Minibinder substitutions against an Occultella pyridoxamine 5'-phosphate oxidase family protein

Target sequence: MTGASAGRTGLAHAATCRLATTGRRTGRPHVVSVWFVLEGDTLFVLARGVGTDWVRNVQAQPAVEICYRQARLAGRARLVADEQESHRAQAAWFAKYSGRLAGPTEDSPDATVIAIDLDR

Starting binder, the first reference: SEFEEIIDEADVEDQKAIILYLIMNKYEYIMENGSDKDAKEKLKEFIEEMIENAKEDLKSAFKEDDDKEKARVLKKIIFLLEDLLEELDNQ

The two are predicted to dock like this:
């Protein structure tokens, strides 16, 4: 079992991870904490739009890295354009975090979905 | 309200704006359903995790990005979340 495979198993159960993007002006790493859901080899993150730095960075350079504990997982980011993929991703994201937050399920706010297809 | 103002300002931290929305909805549920101790404990755990993540992002804002606006917003988010924890503990 490779370290990437072991990292994905732990990552699937993690509440957050770190997302490293390439700064579009500087070329330097830009790291943020993200709430995400992992389905298969694709990690989904919600954003309230495309105007934040990390979203602009991935649009300019889609190669990113997911950091969780000792694992460093390379991937490629994309804006989810397919409506069915977006709805599935949002449903999975809210199912993950609503289960941790007891009480009634609420409708999600409007959100943009970014997918990160992990290598291998 | 102060919370709504912070949510609007949290757009520079768009992930946190979405999470704050969820937290407020569950907080309002707890205030209306005070006997649901399981919901209260789960919300406290979630808020604590968000505080830790915000503190990590605050370090990055100072060291890597030198982004004063991001740092200002992160500090407000942390203050709000710590205040919510205190209110939940006083329930």

All structures and effects described here are computed, and none has been confirmed by experiment.

1. L22->A/M50->Q/N53->Q. Binder L22, in helix 2, packs against target W93, F94 and L101. In helix 3, M50 and N53 touch target W35, and N53 hydrogen-bonds to target T16. Predicted affinity falls sharply, and the pose is uncertain. Shrinking L22 and making position 50 polar probably weakens hydrophobic packing.

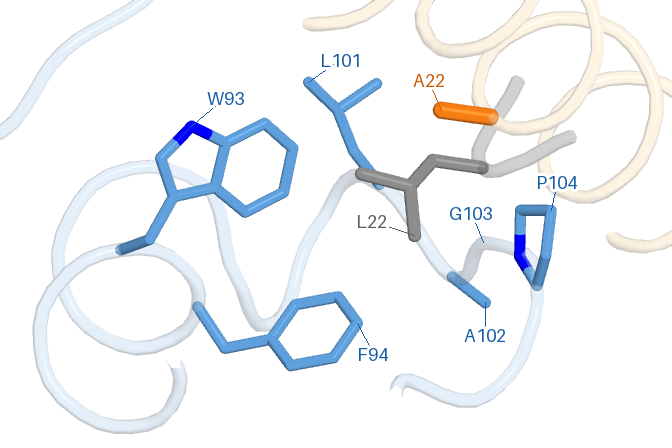
L22->A near target W93, F94 and L101, with the old side chain gray, the new one orange and target residues blue. These views use one predicted model apiece and draw its polar contacts as dashes; the discussion ignores those that don't recur across predictions.

2. K26->I/M50->I/D67->Y. Binder K26, in helix 2, rests on target L101 and A102, M50 meets target W35, and loop residue D67 lies near the like-charged target D53. The candidate scores far below the reference, with no reliable pose. Branched isoleucine may fit poorly where flexible side chains sat.

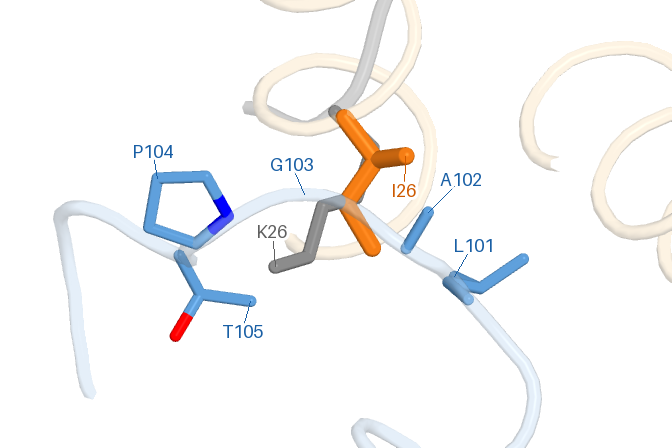
K26->I beside target L101, A102 and G103.

3. D14->F/Q15->G/Y29->R. Along binder helix 2, D14 hydrogen-bonds to target W54, Q15 bonds to the backbone of target W35 and L46, and Y29 touches target P104. These substitutions are expected to hurt. The placement is unresolved, but glycine cannot supply Q15's side-chain bonds and may loosen the helix.

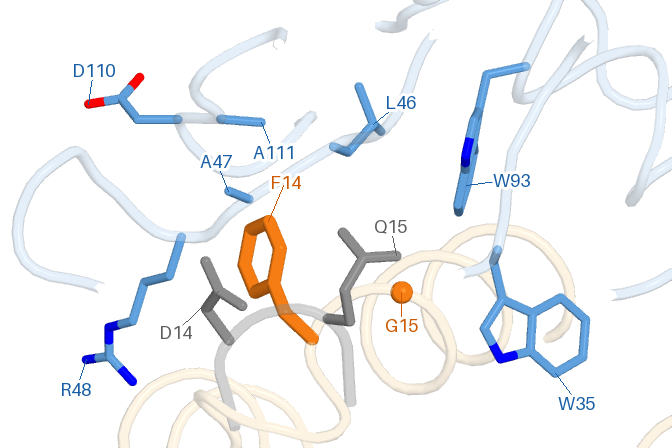
D14->F/Q15->G near target W35, L46, A47 and R48.

4. L43->R/E56->D. In binder helix 3, L43 grazes target L101, and E56 grazes target R18 and S33. The candidate is predicted to bind much worse and has no dependable pose. Such marginal contacts do not explain the loss, though arginine might disturb the binder's own packing.

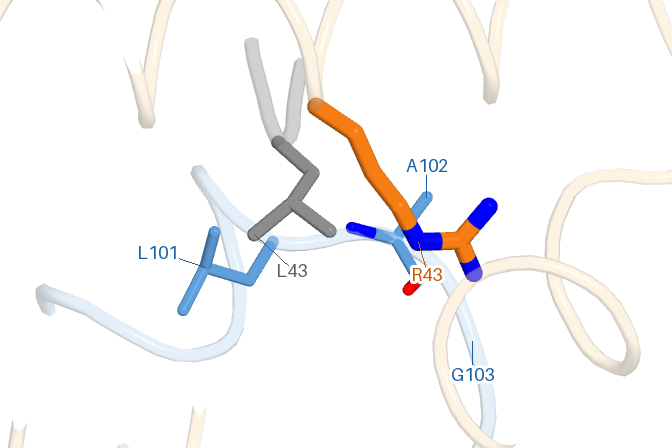
L43->R, overlaid on the reference pose, near target L101 and A102.

5. Q15->L/E56->R. Binder Q15 lies against target V34, W35 and V45 while bonding to the target backbone, and E56 only brushes target R18 and S33. Predicted affinity drops steeply, leaving the pose in doubt. Leucine has roughly glutamine's size but no amide, so lost hydrogen bonds are a plausible cause.

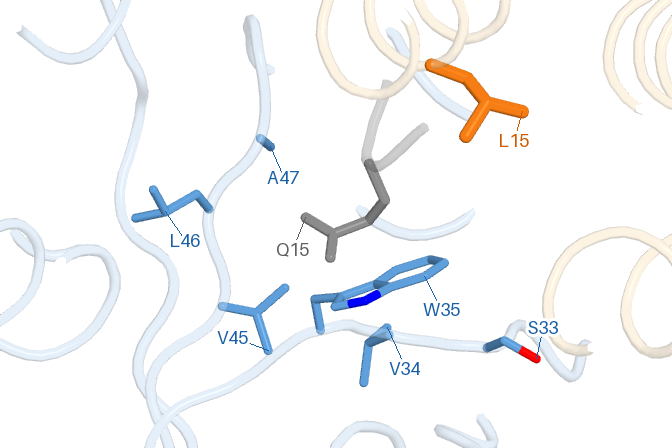
Q15->L, overlaid on the reference pose, among target V34, W35 and L46.

6. E49->R/D57->L. In binder helix 3, E49 forms a salt bridge with target R100, while D57 forms one with target R18 and hydrogen-bonds to target S33. The pair is expected to hurt badly. No trustworthy pose emerges, but both target arginines would lose an acidic partner.

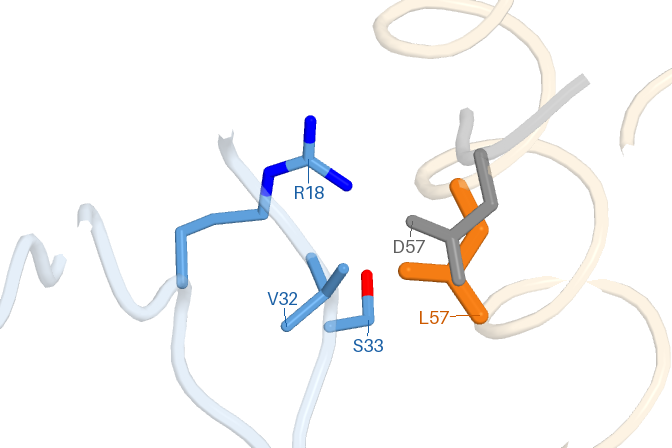
D57->L, overlaid on the reference pose, beside target R18 and S33.

7. K26->L/E45->W. Binder K26 contacts target L101 and A102, and E45, in helix 3, just reaches target R100. The candidate scores well below the reference and cannot be placed confidently. A second hydrophobic substitution at 26 suggests that this site prefers a polar tip, though the tryptophan could be responsible.

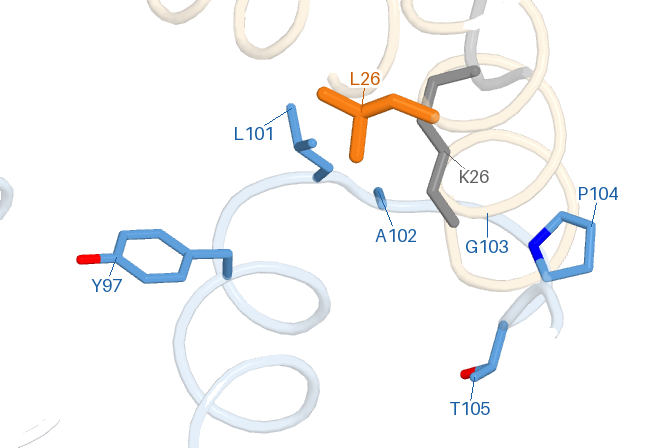
K26->L, overlaid on the reference pose, near target L101, A102 and G103.

8. E56->G/D57->N. Both binder residues face target R18 and S33, E56 loosely and D57 through a salt bridge and hydrogen bonds. Predicted affinity falls, and the pose is unreliable. Asparagine keeps aspartate's shape without its charge, which points to the salt bridge, although glycine may also weaken helix 3.

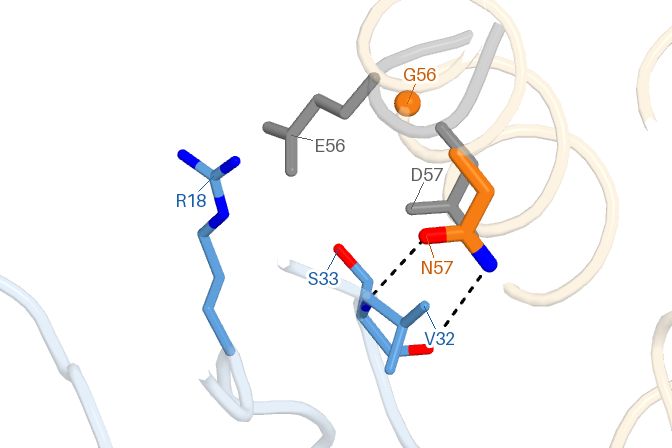
E56->G/D57->N facing target R18, V32 and S33.

9. I18->A/E64->V. Binder I18, in helix 2, nestles among target L46, A47, R48 and W93, while E64, in helix 3, skims target P29 and V31. Much worse binding is predicted, without a settled pose. Alanine is probably too small to fill the space around I18.

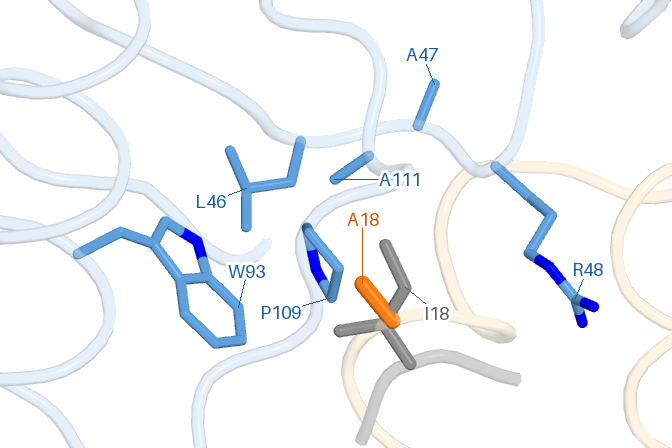
I18->A among target L46, A47, R48 and W93.

10. K26->E/N53->A. Binder K26 lies on target L101 and A102, and N53 bonds to target T16 and touches target S33 and W35. Predicted affinity rises sharply, and the candidate becomes the reference. E26 keeps the packing and adds hydrogen bonds to the backbone of target A102 and G103. A53 touches target W35 and bonds to target S33 through its own backbone. A carboxylate suits exposed backbone NH groups, and alanine may let helix 3 sit closer, but their contributions cannot be separated.

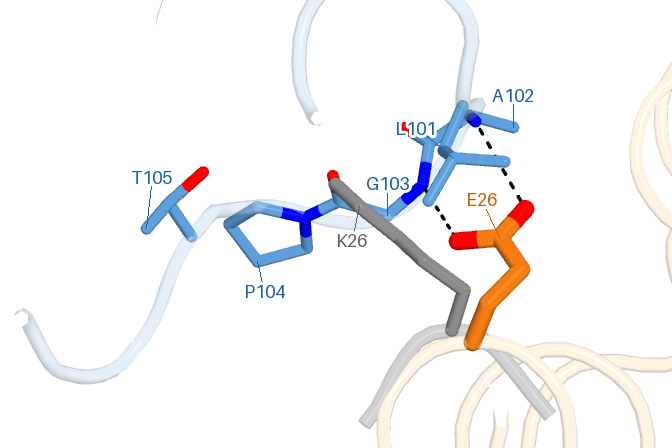
K26->E beside target L101, A102 and G103.

11. I18->V/E45->D. Binder I18 now contacts target L46, R48 and W93, and E45 hardly meets target R100. The candidate scores far below the reference. V18 trades target L46 for F94, while D45 stays peripheral. Binder D14 loses its bond to target W54, and binder Y29 leaves target P104, suggesting that the smaller valine shifts helix 2.

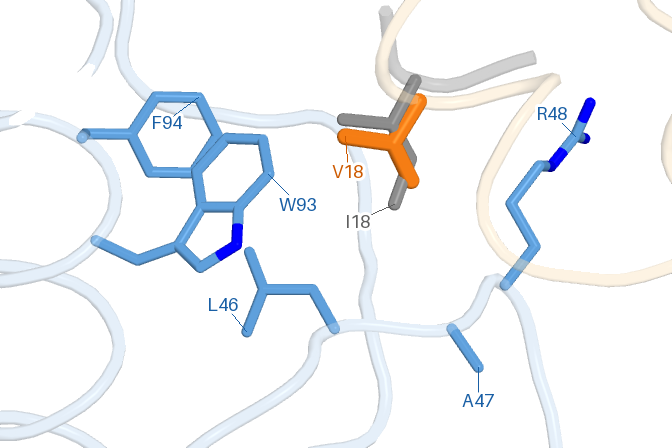
I18->V near target L46, R48, W93 and F94.

12. Y21->K/E56->K. Binder Y21, in helix 2, rests on target P109, and E56 has slight contact with target R18 and S33. The substitutions are expected to help, and both enter the reference. K21 has no lasting target contact, while K56 packs against target R18, perhaps through its long aliphatic stem. Since K56 and target R18 share a charge and arginine at 56 was part of a loss, the contacts do not clearly explain the gain.

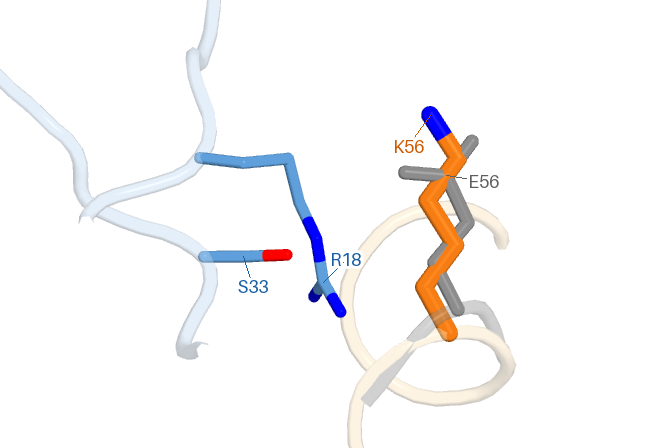
E56->K beside target R18 and S33.

13. D14->H/Y27->F. Binder D14 now touches target A47 and hydrogen-bonds to target T52, while Y27, also in helix 2, makes no steady target contact. Predicted affinity falls heavily, and the placement is uncertain. Like phenylalanine earlier, histidine may be an awkward ring for position 14.

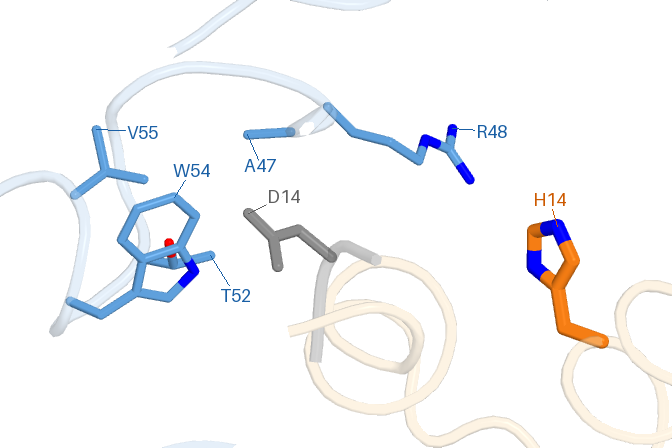
D14->H, overlaid on the reference pose, near target A47, R48 and T52.

14. D11->F/D14->E/M50->Y. Binder D11, in helix 1, pairs with the charge of target R48, D14 bonds to target T52, and M50 leans on target W35. The candidate is predicted to bind far worse, with no credible pose. Losing the salt bridge or crowding target W35 could each account for this.

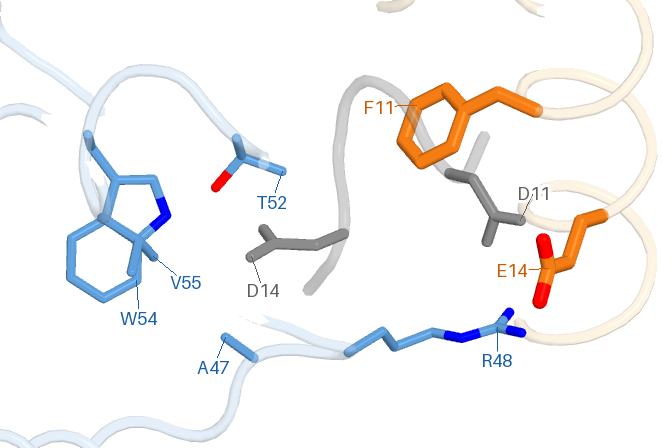
D11->F/D14->E, overlaid on the reference pose, near target R48, T52 and W54.

15. K16->Q/L22->Q. In binder helix 2, K16 touches target W35, and L22 packs against target W93 and F94. The candidate scores far below the reference. Q16 loses steady contact, and Q22 leaves the aromatic rings to bond with the backbone of target G103. Binder Q15 also slips off target W35 and V45, and binder D14 loses its bond to target T52. The new bond probably cannot repay the lost hydrophobic packing.

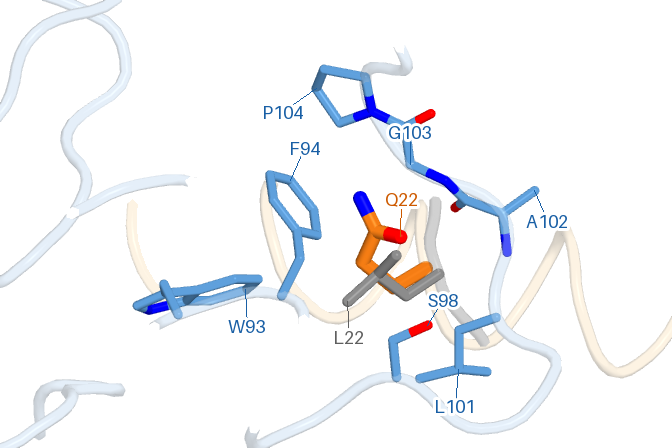
L22->Q near target W93, F94 and G103.

16. D14->L/K16->N/L22->M. Binder D14 meets target A47 and T52, K16 meets target W35, and L22 meets target W93 and F94. Predicted affinity rises, and the reference takes all three substitutions. L14 packs against target A47, R48 and A111, N16 only grazes target W35, and M22 reaches target F94, Y97 and L101. Binder E13 now bonds to target W54 and binder Q15 to the backbone of target S33, while both Q15 and binder I18 leave target L46. Better nonpolar fit at 14 and 22 is a likely reason, though neither is tested alone.

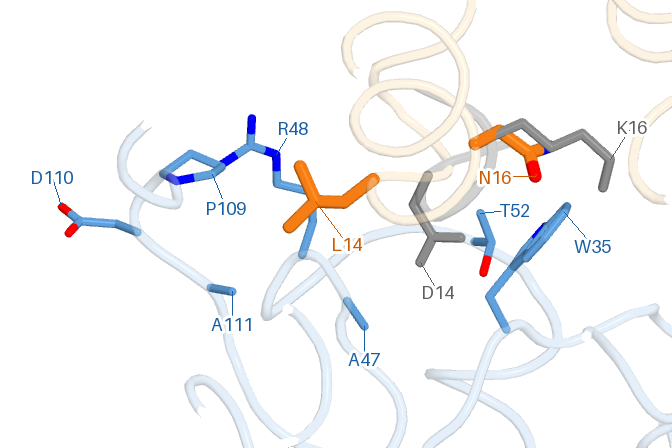
D14->L/K16->N near target W35, A47, R48 and A111.

17. E13->Q/D65->S. Binder E13, in a loop, touches target T52 and bonds to target W54. Binder D65, in helix 3, bonds to target H30 near the like-charged target D53. The pair is expected to hurt severely. Neither new residue holds a target contact, and binder Q15 loses its bond to target S33, although binder E49 regains its salt bridge with target R100. The acidic side chains probably anchor the interface edges better than neutral ones.

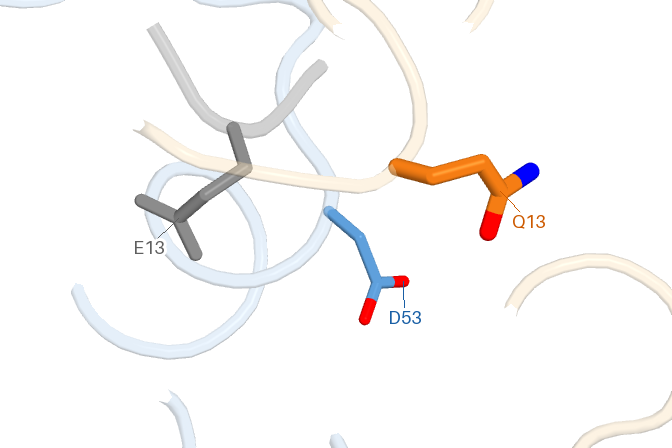
E13->Q, with the reference overlaid on the new pose and target D53 drawn.

The best design is candidate 16, which carries D14->L/K16->N/Y21->K/L22->M/K26->E/N53->A/E56->K. It has a confidently modelled interface and is predicted to bind far better than the starting binder.

Final sequence: SEFEEIIDEADVELQNAIILKMIMNEYEYIMENGSDKDAKEKLKEFIEEMIEAAKKDLKSAFKEDDDKEKARVLKKIIFLLEDLLEELDNQ

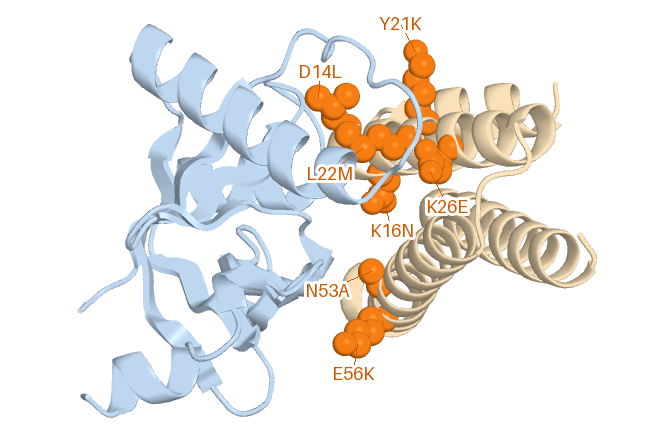
The final complex, with the target pale blue, the binder pale orange and side chains that differ from the start as orange spheres.

The predictions favor a hydrophobic center, with binder I18, I19, M22, F46 and M50 covering target W35, W93, F94, Y97 and L101. Beside it, binder position 14 does well with leucine against target A47 and A111, and position 53 with a small alanine near target S33.

They also favor polar partners for the target's exposed backbone: binder Q15 at target S33 and W35, and binder E26 at target A102 and G103. Acidic side chains hold the edges, with binder D11 at target R48, E13 at target W54, D57 at target R18 and D65 at target H30.

The predictions argue against shrinking binder I18, a small or polar residue at 22, rings at 14, hydrophobic residues at 15 or 26, replacing M50, and neutralizing those acidic anchors. Every candidate combines substitutions, so each preference for a single position remains an inference.